Reading a minibinder's interface with a TonB family protein

The target is a TonB family protein from an unclassified Paraburkholderia, possibly just one domain of it.

Target sequence: MNPSFDAALRAAVQSALRYPESARMAGVSGRTRVAFTYRDGAVSDVRVVVSSGVGQLDRAALAAVHDAAYPKPAPELAGKTLSKQLWVTFALDDAQ

The starting binder has 84 residues: ENAKKLYKKYKKKLKKMIKKAEKSSSKLAKIKKKILYLILLIVTNIYEDLEEKSKKKGGKISKKDEKKAIKKMKKKFELVKILQ

Predicted starting complex, target first:
Amino acid sequence: MNPSFDAALRAAVQSALRYPESARMAGVSGRTRVAFTYRDGAVSDVRVVVSSGVGQLDRAALAAVHDAAYPKPAPELAGKTLSKQLWVTFALDDAQ
Amino acid sequence: ENAKKLYKKYKKKLKKMIKKAEKSSSKLAKIKKKILYLILLIVTNIYEDLEEKSKKKGGKISKKDEKKAIKKMKKKFELVKILQ
């Protein structure tokens, strides 16, 4: 397991995340756990495994995983198919 | 009754009420606007869940699923009465 690579995957997803406006304006926060397959910078089989309870947040989380600009794999992971899960977090932050 | 038409009707009403609340900067108007966005979020989620079920069935909406979504949307839209 490579903790710094996992952190890079999370950062890429979080950078692509778009907070749905009606949820943000309503003050609704949460987190969605998303599972996916990663191989050589691409993802597939993207699905929700723990719902936030809010469908619009879950849909935004899935879109972020699809849209993220993933790093290329570390040399020991090149060509390998990896099963990954991560939390996608919707936080109400003052930096809006 | 058609879930899509009901959703569009409620969305339009909620957006009109939000625009009206935006005319004031008072704390009460801000609270009302936040509650209206919450109702809009809930109603939208109900309708989008129905649409996702229909995509899994080749675009056909089950009459049972549609009636259930309509009932849920009507129940949640009743919360608007608290703001009046």
């Amino acid at each position: 397991m490579n903790p710094s690579f996992d952190a890079a995957l999370r950062a890429a997803v979080q950078s692509a995340l778009r907070y749905p406006e009606s949820a943000r304006m309503a003050g609704v926060s949460g987190r969605t756990r998303v599972a996916f397959t990663y191989r050589d910078g691409a993802v597939s089989d993207v699905r929700v495994v723990v719902s936030s309870g809010v469908g619009q947040l879950d849909r935004a989380a899935l879109a972020a995983v699809h849209d993220a600009a993933y790093p290329k794999p570390a040399p020991e992971l090149a060509g390998k198919t990896l099963s990954k899960q991560l939390w996608v977090t919707f936080a109400l932050d003052d930096a809006q | 009754e058609n879930a899509k038409k009901l959703y569009k009707k409620y969305k339009k009403k909620l957006k009109k009420m939000i625009k009206k609340a935006e005319k004031s900067s008072s704390k009460l108007a801000k609270i009302k606007k936040k509650i209206l966005y919450l109702i809009l979020l809930i109603v939208t989620n109900i309708y989008e869940d129905l649409e996702e079920k229909s995509k899994k069935k080749g675009g056909k909406i089950s009459k049972k699923d549609e009636k259930k979504a309509i009932k849920k949307m009507k129940k949640k839209f009743e919360l608007v009465k608290i703001l009046q």

The site on the target comprises helical residues E21, S22, A23, M25, A26, G55, Q56 and R59, with loop residues G27, V28 and V54. The binder faces it with its second helix. Every structure and outcome here is computed, and none is measured in an assay. Each mutant of the binder is compared with the parent sequence, the best design up to that point.

What does N45->A do, on that second helix? Prediction: the mutant ranks worse. The parent's N45 hydrogen-bonds to the backbone of target G55. Alanine's side chain cannot, which may be why the mutant has no reliable placement.

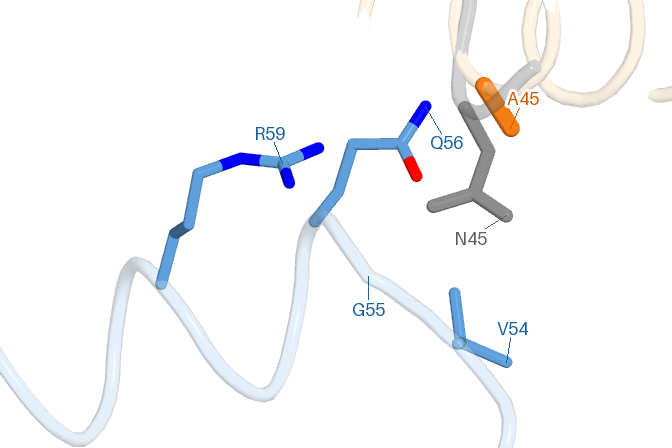
N45->A near target V54, G55, Q56 and R59, with the old side chain gray, the new one orange and target residues blue. These views use one predicted model apiece and draw its polar contacts as dashes; the discussion ignores those that don't recur across predictions.

And the larger side chain of N45->V? Prediction: a loss, again with an uncertain binding mode. Valine also lacks the amide that reaches target G55, suggesting that this position needs a polar group.

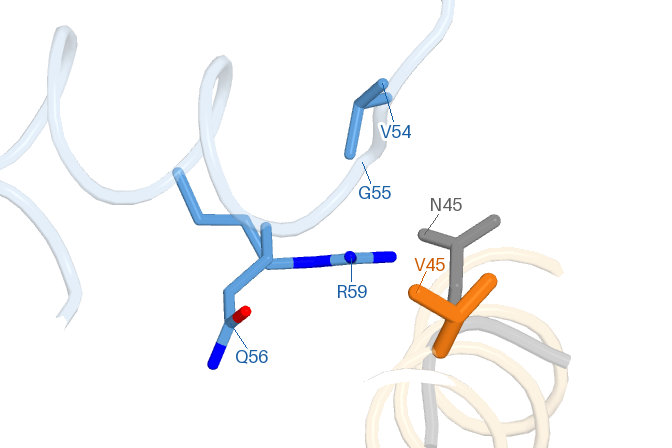
N45->V near target V54, G55, Q56 and R59.

What about Y37->L + L41->I + E52->Y? Prediction: the mutant binds worse. In the parent, Y37 lies against target S22, M25 and A26, L41 against target A23, V28 and Q56, and E52 forms a salt bridge with target R59. The mutant cannot be placed with confidence, and no single substitution can be blamed.

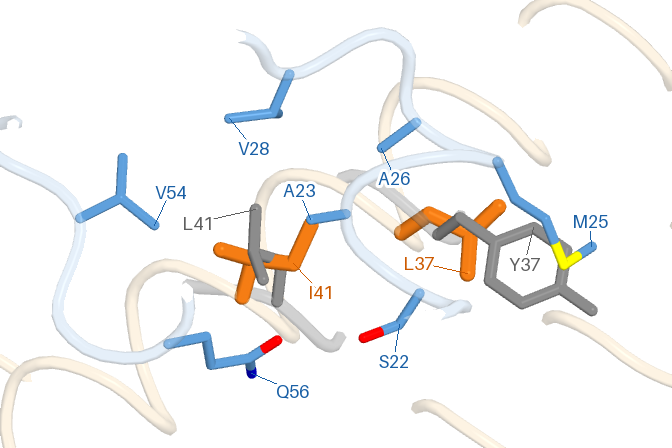
L41->I and Y37->L near target S22, A23, M25, A26, V28, V54 and Q56.

How does E52->D fare? Prediction: affinity rises. The shorter acid keeps the salt bridge to target R59, while binder E48 gains a hydrogen bond to target Q56. Aspartate may hold the same charge pair with less flexibility. E52->D enters the parent sequence.

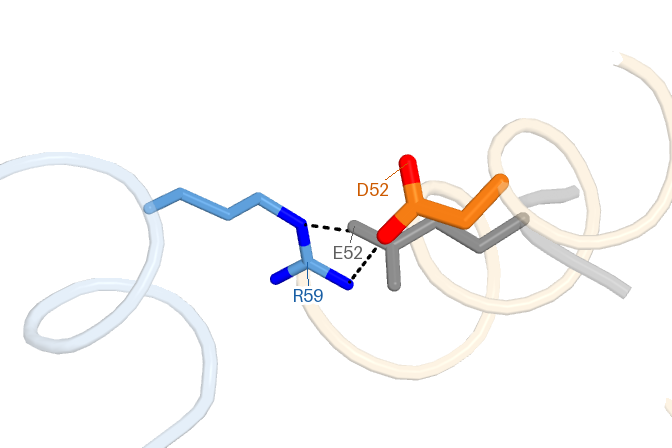
E52->D beside target R59.

Does K34->R matter, further back along the helix? Prediction: the ranking is essentially unchanged. Lysine rests against target A26, whereas arginine, also positive, only grazes target M25, A26 and G27. The parent keeps lysine.

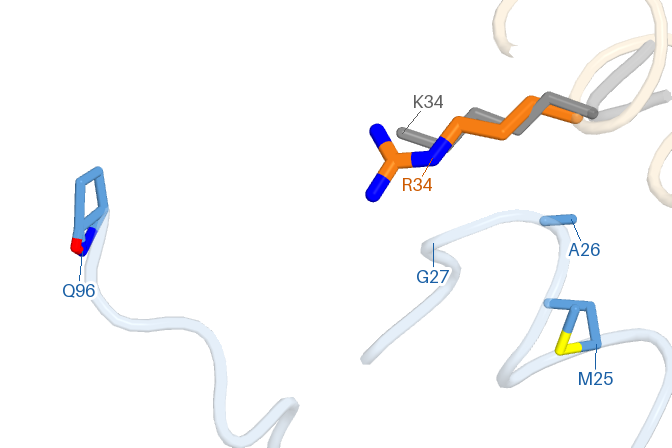
K34->R near target M25, A26, G27 and Q96.

What happens with L41->F? Prediction: it diminishes binding. The parent's L41 now nestles among target S22, A23, V28, V54 and Q56. Phenylalanine keeps these neighbours and adds target A26, and both its backbone and binder N45 gain hydrogen bonds to target Q56. However, binder Y37 leaves target S22, E48 loses its bond to target Q56, and D52 touches target R59 without a salt bridge. The ring may nudge the helix at the expense of other contacts.

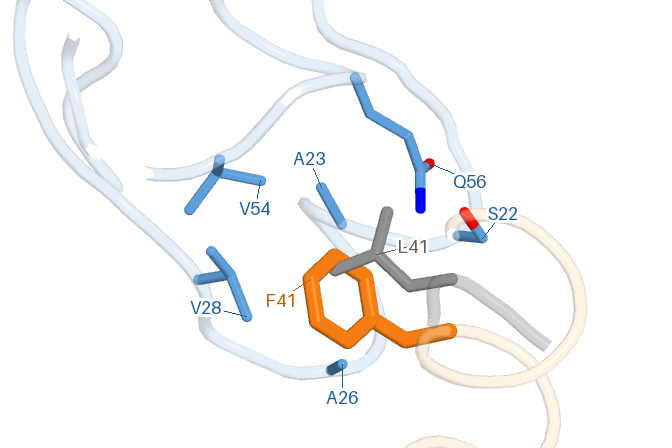
L41->F among target S22, A23, A26, V28, V54 and Q56.

How does the same spot take L41->R? Prediction: affinity falls sharply, and no dependable arrangement emerges. A long, charged side chain probably suits the largely nonpolar patch around target A23, V28 and V54 much less than leucine does.

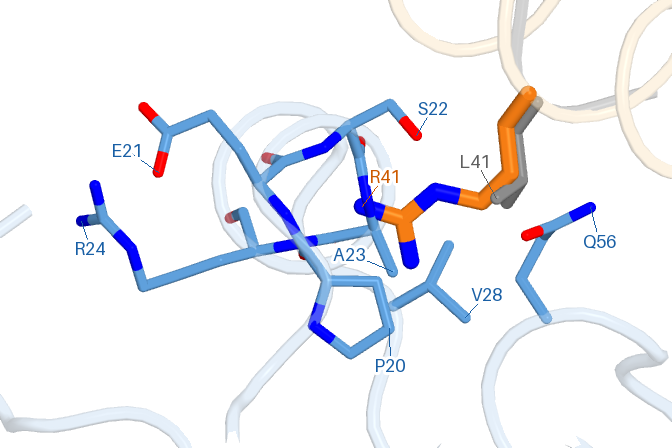
L41->R overlaid on the parent's pose, near target P20, E21, S22, A23, R24, V28 and Q56.

What comes of K34->E + Y37->F + N45->L? Prediction: the mutant ranks far worse. Together these reverse a charge beside target A26, remove the tyrosine hydroxyl, and discard the amide of N45, which in this parent hydrogen-bonds to target R59. The complex is unresolved. Losing the amide fits the earlier results at position 45, but any of the three could contribute.

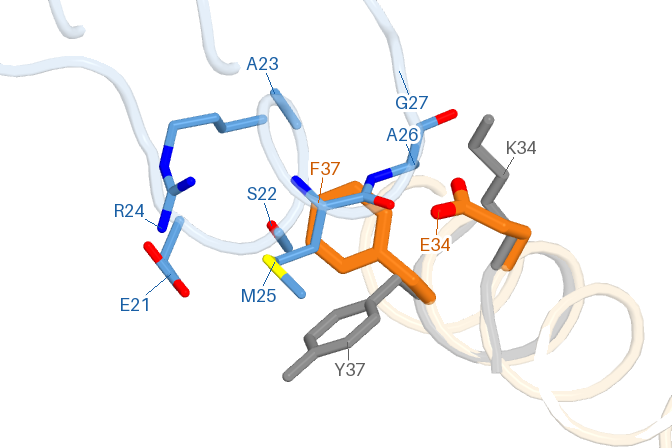
Y37->F and K34->E overlaid on the parent's pose, near target E21 through G27.

What is the effect of L38->V? Prediction: the mutant binds worse. Leucine brushes target A26 and V28, and the shorter valine brushes only A26, although binder L40 picks up target S22. Such light contacts explain little; valine's lower preference for helices may play a part.

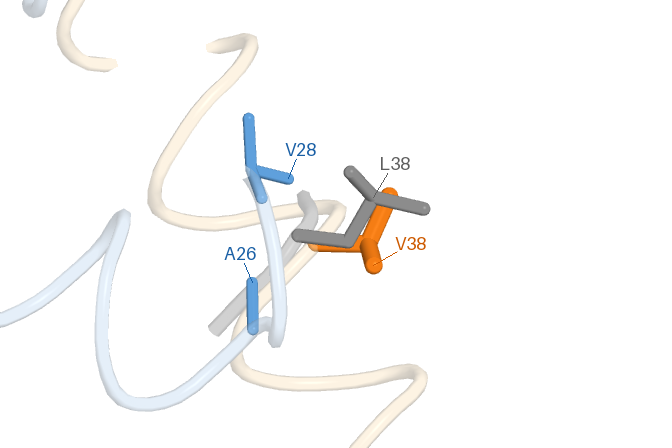
L38->V near target A26 and V28.

And the same exchange one turn along, L41->V? Prediction: it ranks below the parent. Valine still meets target S22 and A23 but no longer reaches V28, V54 or Q56. Binder L40 gains target S22, while E48 loses its hydrogen bond to target Q56. Valine seems too short to span the patch.

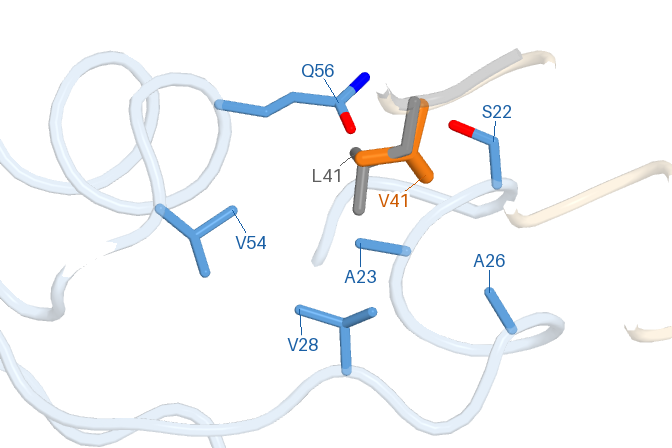
L41->V near target S22, A23, A26, V28, V54 and Q56.

Where does K34->Q land? Prediction: about level with the parent, which stays. Glutamine keeps the contact with target A26 and adds a hydrogen bond to its backbone. At target Q56, a bond from the binder's L41 backbone appears and the one from E48 disappears. Positive charge looks dispensable at position 34.

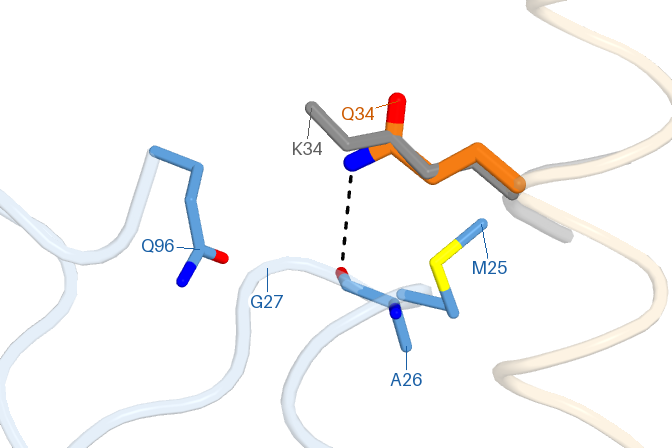
K34->Q near target M25, A26, G27 and Q96.

What does L41->A bring? Prediction: a large loss, with no trustworthy docking. A methyl group presumably leaves empty much of the space that leucine fills between target A23, V28 and V54.

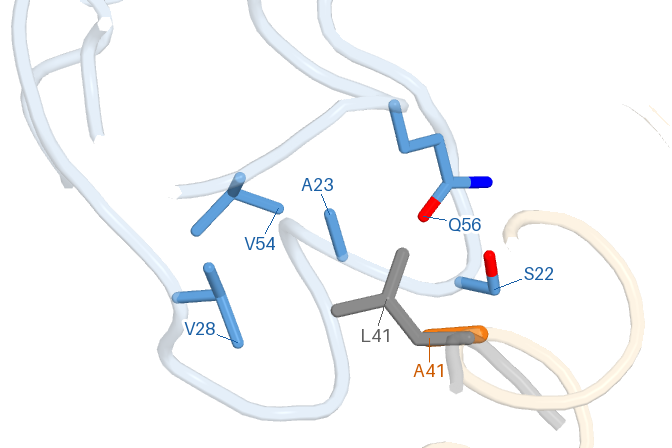
L41->A near target S22, A23, V28, V54 and Q56.

How about E48->G? Prediction: it boosts binding. Glutamate's salt bridge to target R59 and hydrogen bond to target Q56 go, and the glycine backbone bonds to R59 instead. Binder N45 gains contact with target G55 and a hydrogen bond to the Q56 backbone, and binder L40 meets target S22. Removing the side chain may let the helix settle closer, with binder D49 and D52 still available to R59. The parent sequence now carries E48->G and E52->D.

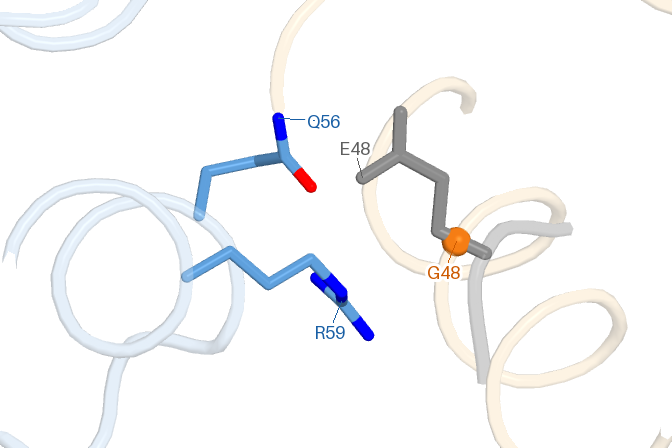
E48->G beside target Q56 and R59.

What of K15->R, on the binder's first helix? Prediction: affinity drops steeply, and the binder's position becomes uncertain. K15 has no consistent contact with the target and the charge is preserved, so the contacts do not explain this result.

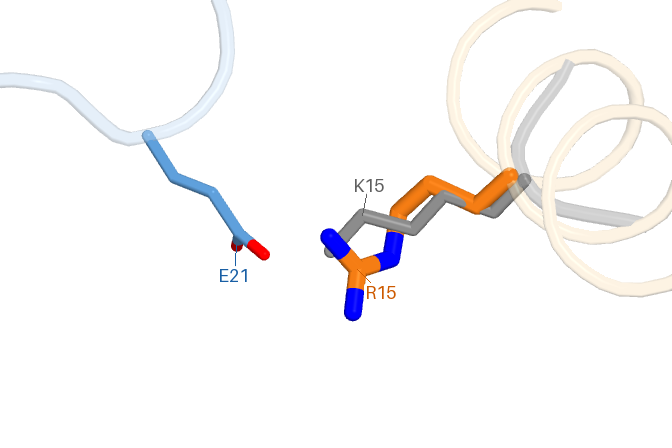
K15->R overlaid on the parent's pose, near target E21.

How does K34->R behave in the current parent? Prediction: no real change, so it is not kept. As before, lysine's contact with target A26 gives way to glancing contacts with target M25, A26 and G27.

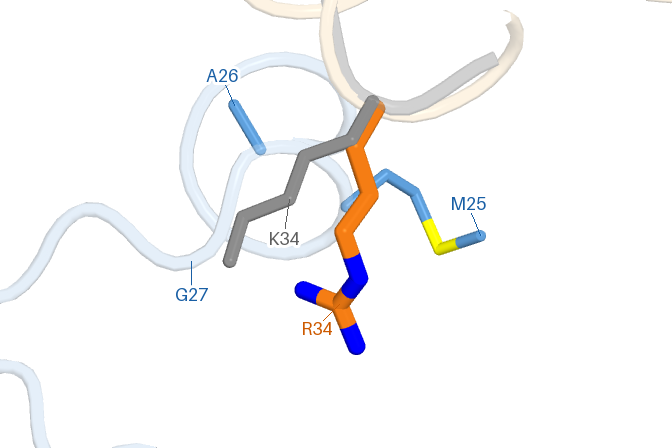
K34->R near target M25, A26 and G27.

What happens with K15->R + K34->R + T44->S? Prediction: a gain, and all three are kept. R15 forms a salt bridge with target E21, where lysine had no steady partner. R34 stays against target A26 and hydrogen-bonds to its backbone, and S44 touches target Q56 as threonine did. Binder Y37 extends to target E21, while N45 loses contact with target G55. Alone, K15->R ranks far worse and K34->R is neutral, and T44->S is never tested separately, so the credit belongs to the combination.

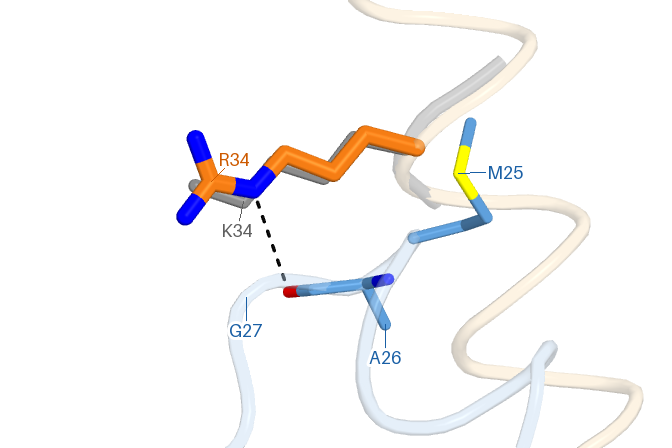
K34->R, from the combined mutant, near target M25, A26 and G27.

The best design overall is therefore K15->R + K34->R + T44->S + E48->G + E52->D. It ranks far better than the start, and its interface is predicted with confidence.

Its sequence: ENAKKLYKKYKKKLRKMIKKAEKSSSKLAKIKKRILYLILLIVSNIYGDLEDKSKKKGGKISKKDEKKAIKKMKKKFELVKILQ

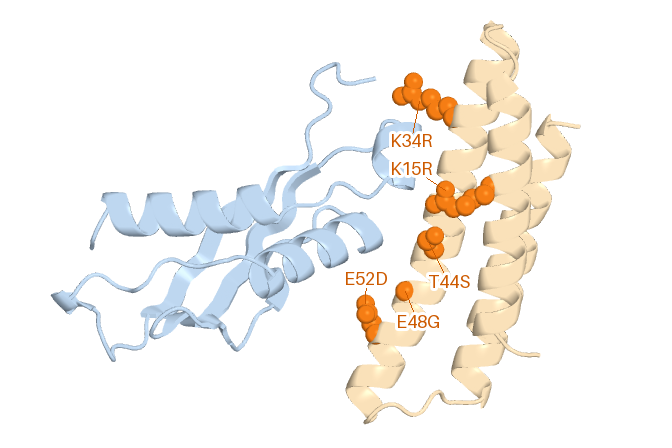
The whole final complex, with the target pale blue, the binder pale orange and side chains that differ from the start as orange spheres.

So what does this target want from a binder? The predictions favor leucine at binder position 41, filling the patch around target A23, V28 and V54, with leucine at 38 beside it. They favor asparagine at 45 for hydrogen bonding near target G55 and Q56. Facing target R59, they favor aspartate at 52 and glycine at 48, alongside the untested D49. Binder Y37 covers target E21, S22, M25 and A26, though it is never varied alone. Position 34 tolerates lysine, arginine or glutamine, and arginine at 15 is favored only in company with R34 and S44.

The predictions argue against smaller, aromatic or charged replacements at 41, nonpolar side chains at 45, valine at 38, and K15->R by itself.